# Designing a minibinder for papillomavirus E6

How do you cover a patch of oily side chains while accommodating the charges and backbone groups around it? That is the problem at this site on protein E6 of human papillomavirus type 60, where phenylalanines, leucines and valines lie among arginines and lysines. Every structure and binding outcome here is a computed prediction, with no laboratory measurement behind it.

Target sequence: MQMEEDRFPTTVADYCSEFDIPLKDLKLKCVFCRFYLTEQQLAAFYIKNLKLVWKNRYCFACCTPCLRLTAKFEAENYFQCMCKGEVLEVLTRIPLSSLSVRCFDCLTLLSFAEKIDCIISGQNFYLVRGRWRSYCRNCIEK

Starting 76-residue binder: SRLRRKLEFLLAVLDHQEEREDVDREAVRAATRVARRYANDPDATERQAERALREVARATGNPLFVDQFDEYLDFF

Predicted complex (target, then binder):
Amino acid sequence: MQMEEDRFPTTVADYCSEFDIPLKDLKLKCVFCRFYLTEQQLAAFYIKNLKLVWKNRYCFACCTPCLRLTAKFEAENYFQCMCKGEVLEVLTRIPLSSLSVRCFDCLTLLSFAEKIDCIISGQNFYLVRGRWRSYCRNCIEK
Amino acid sequence: SRLRRKLEFLLAVLDHQEEREDVDREAVRAATRVARRYANDPDATERQAERALREVARATGNPLFVDQFDEYLDFF
Repeated sequence: MQMEEDRFPTTVADYCSEFDIPLKDLKLKCVFCRFYLTEQQLAAFYIKNLKLVWKNRYCFACCTPCLRLTAKFEAENYFQCMCKGEVLEVLTRIPLSSLSVRCFDCLTLLSFAEKIDCIISGQNFYLVRGRWRSYCRNCIEK
Repeated sequence: SRLRRKLEFLLAVLDHQEEREDVDREAVRAATRVARRYANDPDATERQAERALREVARATGNPLFVDQFDEYLDFF
């Protein structure tokens, strides 16, 4: 269904809602490698609240391997600074519970508990392209 | 340099694509050789590096690396 004002949905949730398609039936290709995402990769993209890419009315997402490559690229090219988590609230003037932090390796949004885990374990928090990174529970052990 | 970093990203994506059975491996290898030559050449001009990037994008069927790469860094 074509939207009024020619707007395209920018999240998987909005796509599924606007076109009345269950997530299990949605097939999207990766913008970088052009292979279809597996069901697991699409679910991961969806859970991370990442934005869809539209080119010439074709919709793309990003598979897990290419997303990790993107995270690495951004860290290498747009690193700004780093700090320990103990000073993060003072530095940003944002309560930790409200501060958006993504995983350095996989870009998953960290829960409050995961942010606390990073502080307790002594992990650095990195500012990359204006957004904070540390490590989710799955990546912190590695 | 930013252009060198884009070539490195593309090389990593090509490694991922080469492991898939439905890609033209000769085209990917040829594109990889071009990209590595310019990524490692300290004397390469921006024009040479841009040409290398465009050839790899053409060979892999992914022109987005040249024209829209920075837009796809805004996933969040």

Each variant is made from, and compared with, the best design so far, called the reference. Residues belong to the binder unless marked as the target's.

## 1. Q17M/R20Y

Problem: Gln17, in helix 1, touches target Cys33 and Phe35 and hydrogen-bonds to that cysteine's backbone. Loop residue Arg20 also meets target Phe35. True or false: Q17M/R20Y would cost some predicted binding.

Solution: False; predicted binding rises greatly, and this becomes the reference. Met17 and Tyr20 keep the same packing partners, though the hydrogen bond goes. Less polar side chains probably suit the target's aromatic ring, but neither substitution can be credited alone.

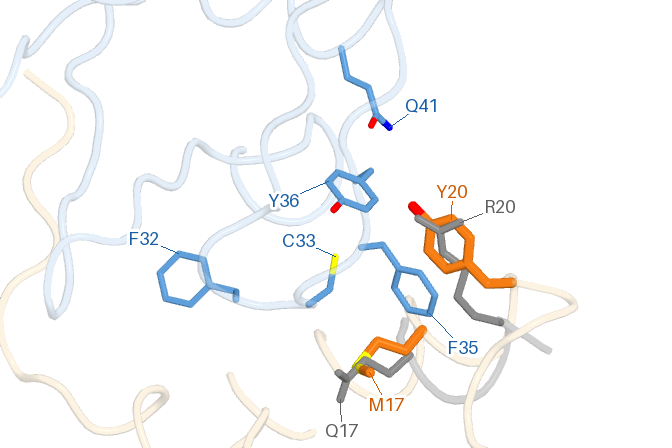
Q17M/R20Y near target Cys33 and Phe35, with old side chains gray, new ones orange and target residues blue. Throughout, dashed lines are the polar contacts of just the one model drawn; only those that persist from model to model count as bonds in the text.

## 2. V23F/D67E

Problem: In the loops, Val23 touches target Phe35, while Asp67 pairs with target Arg34 and touches target Lys55. Does V23F/D67E leave predicted affinity intact?

Solution: Yes, predicted affinity is about the same, and the reference stays. Phe23 keeps valine's partner, and Glu67 forms salt bridges with both basic residues. Competition from water may make the added bridge worth little.

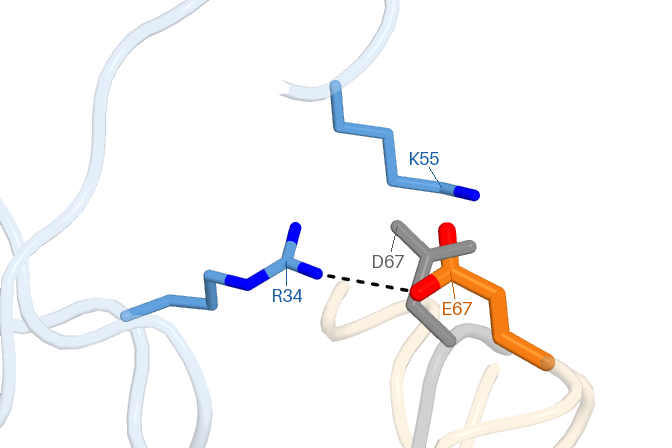
D67E beside target Arg34 and Lys55.

## 3. Y20H/D74A

Problem: Tyr20 rests against target Phe35, and Asp74, in helix 4, grazes target Lys51 and Arg131. In the model, does Y20H/D74A tighten or loosen the complex?

Solution: It tightens the modelled complex, and both substitutions carry forward. His20 still meets target Phe35, while Ala74 grazes target Lys51 and Arg129. Such similar contacts leave the gain unexplained.

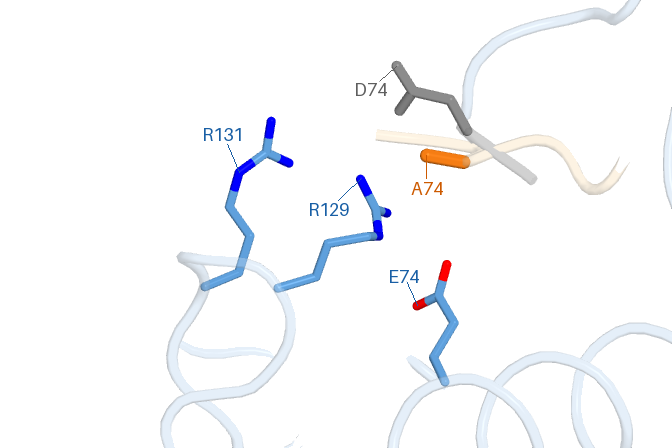
D74A near target Glu74, Arg129 and Arg131.

## 4. R2M/K6L/F69L/F75Q

Problem: Arg2 and Phe69 lack steady partners, and Lys6 touches target Phe73. Phe75 sits in a hydrophobic pocket including target Val31, Phe32, Phe45 and Val53. Make a call on R2M/K6L/F69L/F75Q: keep, cut or indifferent?

Solution: Keep; predicted binding improves slightly, giving a new reference. Met2, Leu6 and Leu69 meet target Tyr78, Phe73 and Phe32, respectively. Gln75 trades the pocket packing for hydrogen bonds, including to the backbone of target Lys51 and Leu52. Gains elsewhere may just outweigh that lost packing.

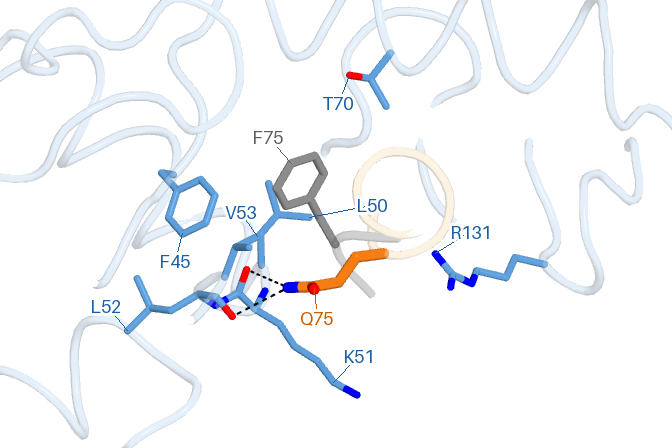
F75Q among target Phe45, Lys51, Leu52 and Val53.

## 5. L64V/L73I

Problem: Loop residue Leu64 grazes target Lys55, and Leu73, in helix 4, touches target Phe32, Thr70 and Phe73. Is the binder predicted to be worse after L64V/L73I?

Solution: No, it is predicted to bind better and becomes the reference. Val64 reaches target Val31, Ile73 adds target Glu74, and Asn62 gains a hydrogen bond to the target backbone. The beta-branched side chains may seat this region more snugly.

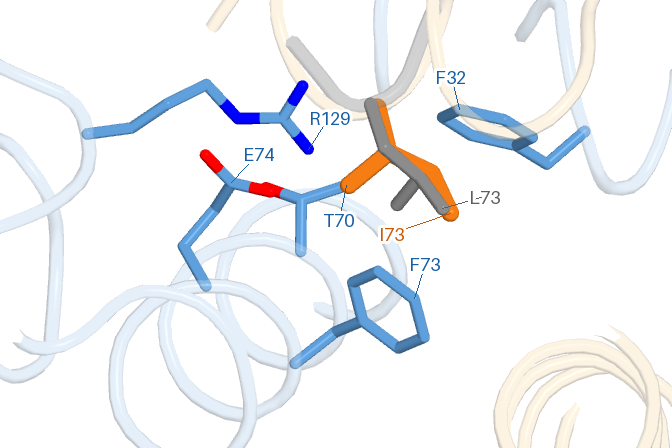
L73I beside target Phe32, Thr70, Phe73 and Glu74.

## 6. M17I/H20E

Problem: Met17 touches target Cys33 and Phe35, and His20 shares the latter. Does M17I/H20E help or hurt?

Solution: It hurts predicted binding, so the reference stays. Ile17 keeps both partners, but Glu20 has no stable contact, and Val64 and Phe65 lose packing. A carboxylate is plausibly a poor neighbor for an aromatic face.

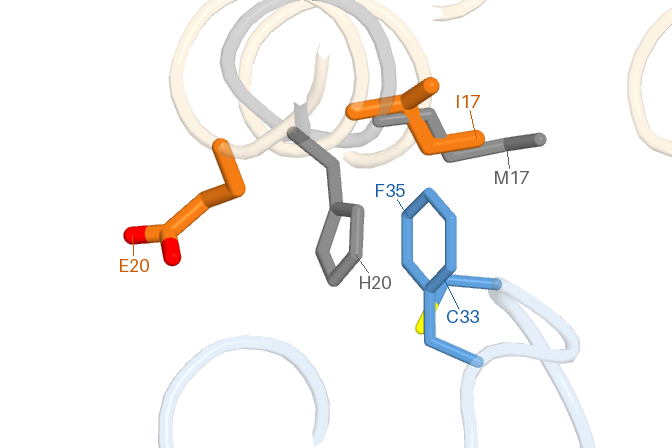
M17I/H20E near target Cys33 and Phe35.

## 7. R5Q/A12N

Problem: Along helix 1, Arg5 lies against target Phe73 and Asn77, and Ala12 against target Leu69. True or false: R5Q/A12N would cost some predicted binding.

Solution: True; predicted binding falls, and the variant is dropped. Both new residues keep the old partners. Placing the polar amide of Asn12 against a leucine may be costly, although Gln5 could contribute.

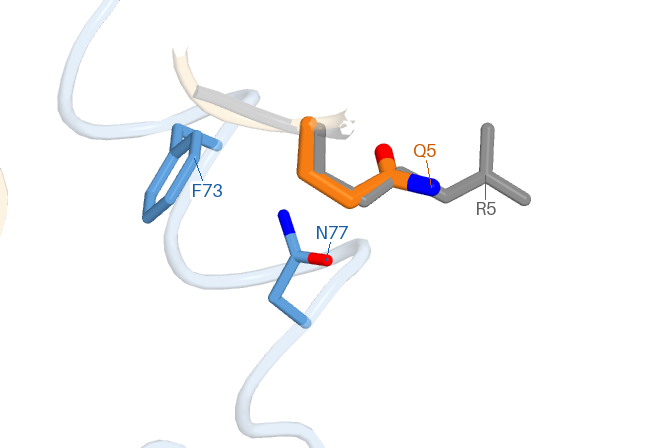
R5Q beside target Phe73 and Asn77.

## 8. F9M/H20L

Problem: Phe9, in helix 1, nestles among target Phe32, Leu69, Thr70 and Phe73, while His20 meets target Phe35. Does F9M/H20L leave predicted affinity intact?

Solution: No, predicted affinity drops sharply, and the reference stands. The model cannot place this binder reliably, so there are no new contacts to read. Losing the well-surrounded Phe9 ring is a plausible but unisolated cause.

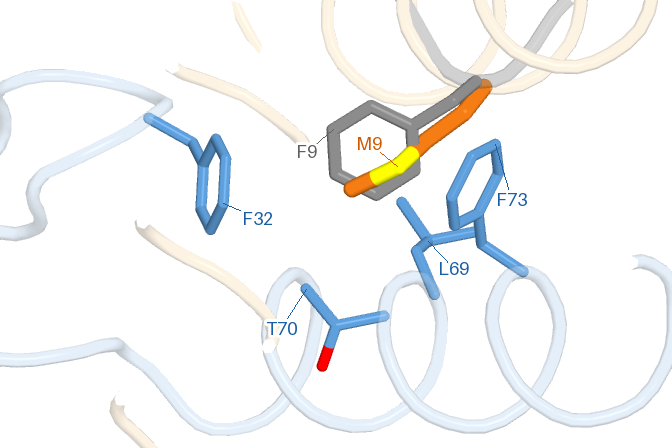
F9M with target Phe32, Leu69, Thr70 and Phe73.

## 9. L69F/I73L

Problem: Leu69 and Ile73 share target Phe32, and Ile73 also reaches target Thr70, Phe73 and Glu74. Does L69F/I73L, which restores two starting residues, tighten or loosen the modelled complex?

Solution: It loosens the modelled complex greatly and is discarded. Both positions still touch target Phe32, but Leu73 loses target Glu74, and Asn62 loses hydrogen bonds to target Val31 and Arg34. Altered helix packing may displace the loop.

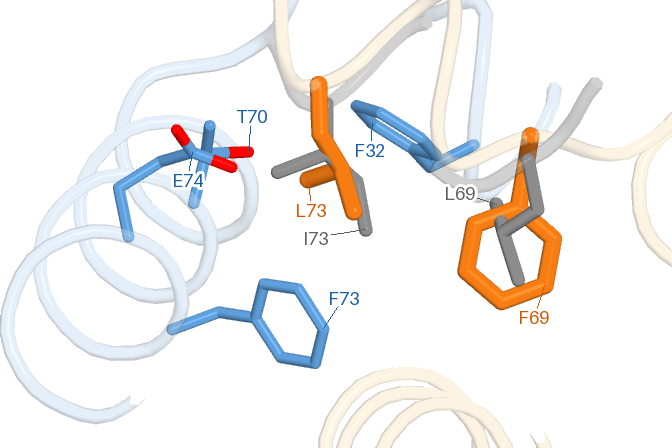
L69F/I73L near target Phe32, Thr70, Phe73 and Glu74.

## 10. M17L/H20W

Problem: Met17 covers target Cys33 and joins His20 at target Phe35. What is your call on M17L/H20W: keep, cut or indifferent?

Solution: Cut; predicted binding is far worse. Leu17 and Trp20 each touch both target residues, yet Val64 and Phe65 come away from target Val31 and Phe32. Accommodating the bulky indole may cost packing elsewhere.

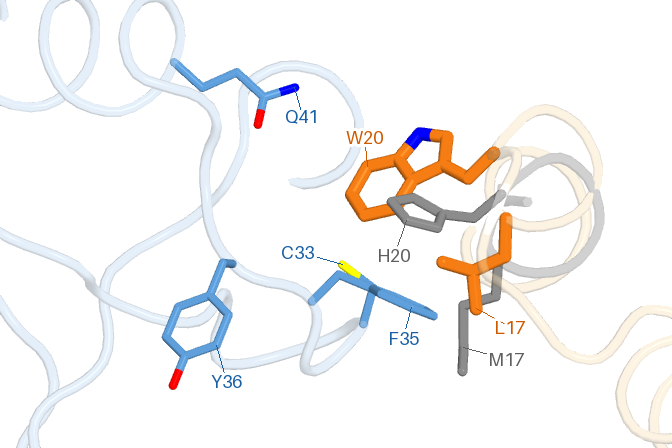
M17L/H20W near target Cys33, Phe35 and Tyr36.

## 11. H16L/N62Y

Problem: His16, in helix 1, touches target Cys33 and Pro65. Loop residue Asn62 hydrogen-bonds to target Arg34 and the backbone of target Val31 and Phe32. Is the binder predicted to be worse after H16L/N62Y?

Solution: Yes, it is predicted to bind worse, and the reference stays. Leu16 meets target Pro65, Cys66 and Leu69, while Tyr62 engages only target Phe32. Tyrosine probably cannot reproduce the compact amide's hydrogen-bond network.

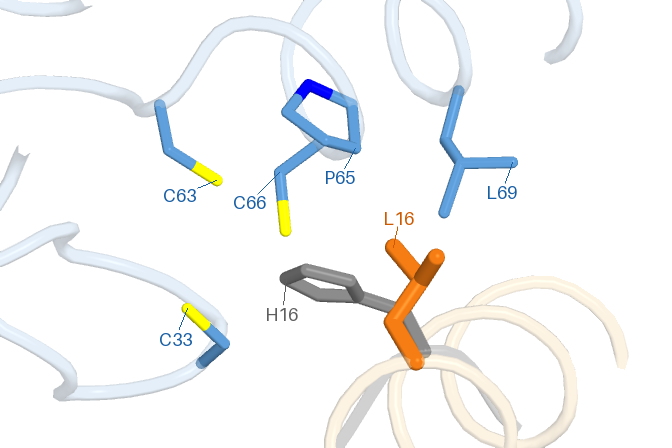
H16L among target Cys33, Pro65, Cys66 and Leu69.

## 12. M2V/F65V

Problem: Met2, in helix 1, reaches target Tyr78, and loop residue Phe65 leans on target Phe32. Does M2V/F65V help or hurt?

Solution: It hurts predicted binding and is set aside. Neither valine holds a steady contact, and Asn62 loses target Val31 and Arg34. Valine seems too short to span these gaps.

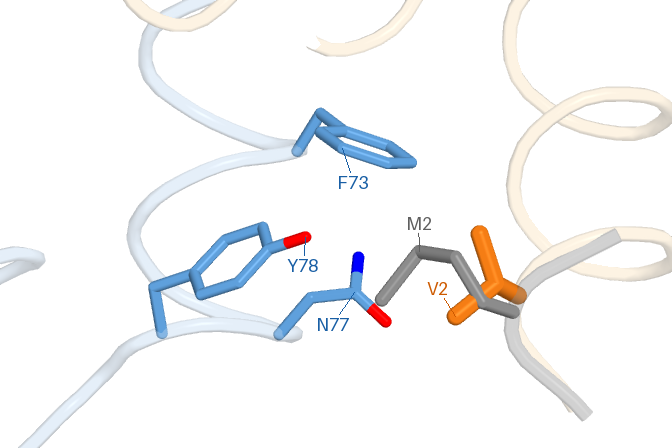
M2V near target Phe73, Asn77 and Tyr78.

## 13. V23A/V66G

Problem: Val23 touches target Phe35, whereas loop residue Val66 has no lasting target partner. True or false: V23A/V66G would cost some predicted binding.

Solution: False; predicted binding improves, making this the reference. Ala23 only grazes target Phe35 and Gly66 remains unengaged, but Asp22 and Val64 gain target Phe35 and Phe32, respectively. Smaller residues may let the loops settle closer.

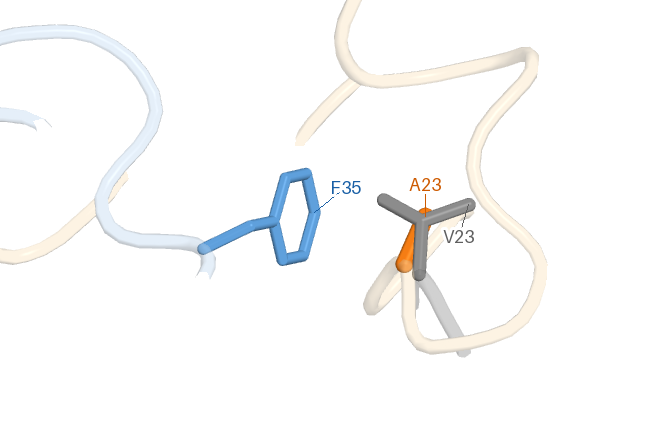
V23A beside target Phe35.

## 14. F9W/A23F/N62V/A74D

Problem: Phe9 sits among target Phe32, Leu69, Thr70 and Phe73, and Ala23 grazes target Phe35. Asn62 hydrogen-bonds to target Val31, Phe32 and Arg34, while Ala74 meets target Arg129 and Arg131. Does F9W/A23F/N62V/A74D leave predicted affinity intact?

Solution: No, predicted affinity falls steeply, and the reference holds. Trp9 keeps the same partners, Phe23 meets target Phe35, and Asp74 gains a salt bridge to target Arg131. Val62, however, loses the hydrogen bonds. That loss, or crowding by tryptophan, may dominate.

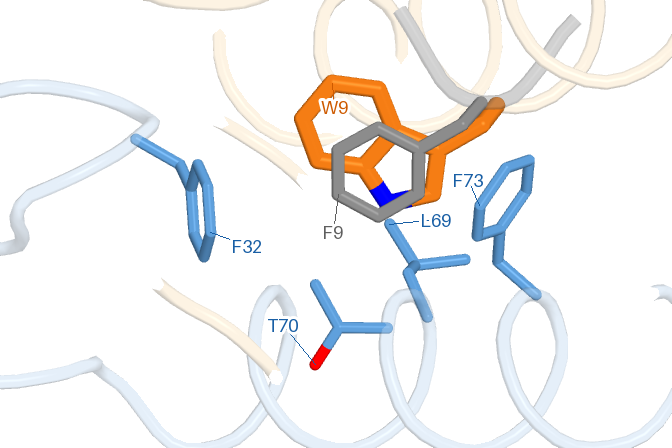
F9W among target Phe32, Leu69, Thr70 and Phe73.

## 15. R5T/A23I

Problem: Arg5 touches target Asn77, and Ala23 lies at the edge of target Phe35. In the model, does R5T/A23I tighten or loosen the complex?

Solution: Neither; modelled binding is about the same, and the reference stays. Thr5 hydrogen-bonds to target Asn77 and touches target Phe73, while Ile23 meets target Phe35. Phe9 and Asp22 lose those respective rings, perhaps cancelling any gain.

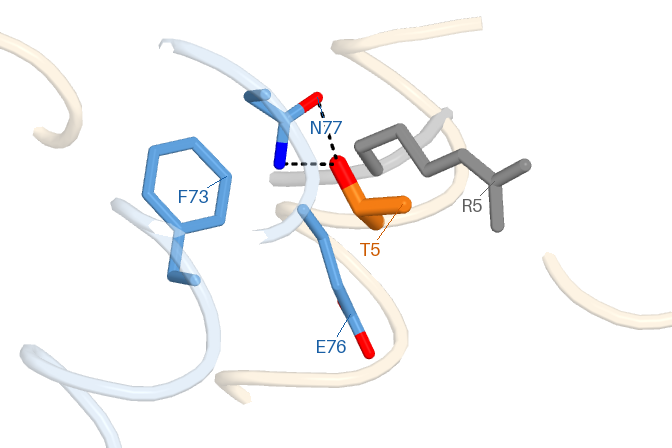
R5T near target Phe73, Glu76 and Asn77.

## 16. R5L/F9Y/V13L/D22L

Problem: Arg5 meets target Asn77, and Asp22 meets target Phe35. Phe9 and its helix neighbor Val13 share target Phe32, with Val13 also touching target Cys66. Make a call on R5L/F9Y/V13L/D22L: keep, cut or indifferent?

Solution: Cut; predicted binding worsens greatly. The leucines retain their predecessors' partners, but Tyr9 loses target Phe32. Its hydroxyl may be costly to bury, or the larger Leu13 may crowd it.

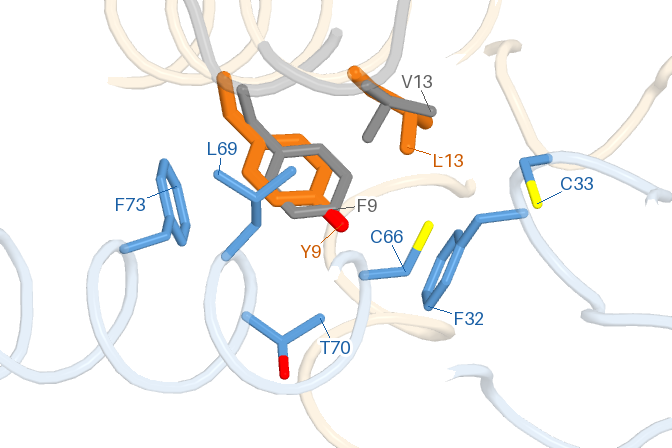
F9Y/V13L near target Phe32, Cys66, Leu69 and Phe73.

## 17. L6K/G61Y

Problem: Leu6, in helix 1, rests on target Phe73, and loop residue Gly61 brushes target Arg34. Is the binder predicted to be worse after L6K/G61Y?

Solution: No, predicted binding is about the same, and the reference is unchanged. Lys6 keeps the ring contact, probably through its hydrocarbon stem, and Tyr61 makes only glancing contact.

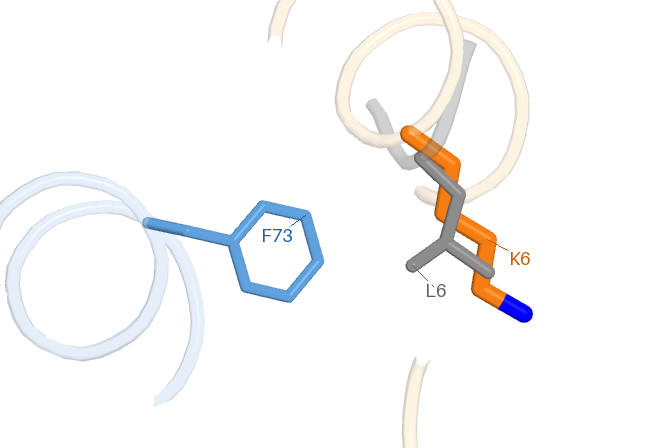
L6K beside target Phe73.

## The resulting design

The best design is variant 13, predicted to bind far better than the start, with a confidently modelled interface. It carries R2M/K6L/Q17M/R20H/V23A/L64V/V66G/F69L/L73I/D74A/F75Q.

Final sequence: SMLRRLLEFLLAVLDHMEEHEDADREAVRAATRVARRYANDPDATERQAERALREVARATGNPVFGDQLDEYIAQF

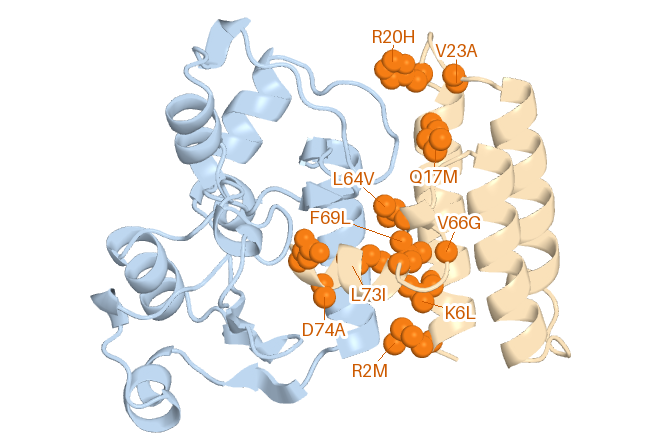
The final complex, with the target pale blue, the binder pale orange and side chains that differ from the start as orange spheres.

## What this target wants

The predictions favor well-fitted hydrophobic cover over target Phe32 and Phe73, although substitutions came in groups, so individual preferences are inferences. Helix 1 supplies Phe9, supported by small nonpolar Ala12 and Val13, with the long Met2 reaching target Tyr78. Val64, Phe65, Leu69 and Ile73 also gather around target Phe32. In the final model, Phe76 occupies much of the pocket that once held Phe75.

Around target Phe35, the predictions favor flexible Met17 paired with the modest ring of His20. Position 62 appears to need a compact polar side chain such as asparagine, which hydrogen-bonds to the target backbone and target Arg34. Positions 6, 23, 61 and 67 seem more tolerant.

The predictions argue against replacing Phe9, since every variant with methionine, tryptophan or tyrosine there fares far worse. They also disfavor the variants with glutamate or tryptophan at 20, asparagine at 12, valines at 2 and 65, or Phe69 paired with Leu73. Extra bulk and added salt bridges bring no dependable predicted gain, so the fit of the existing contacts comes first.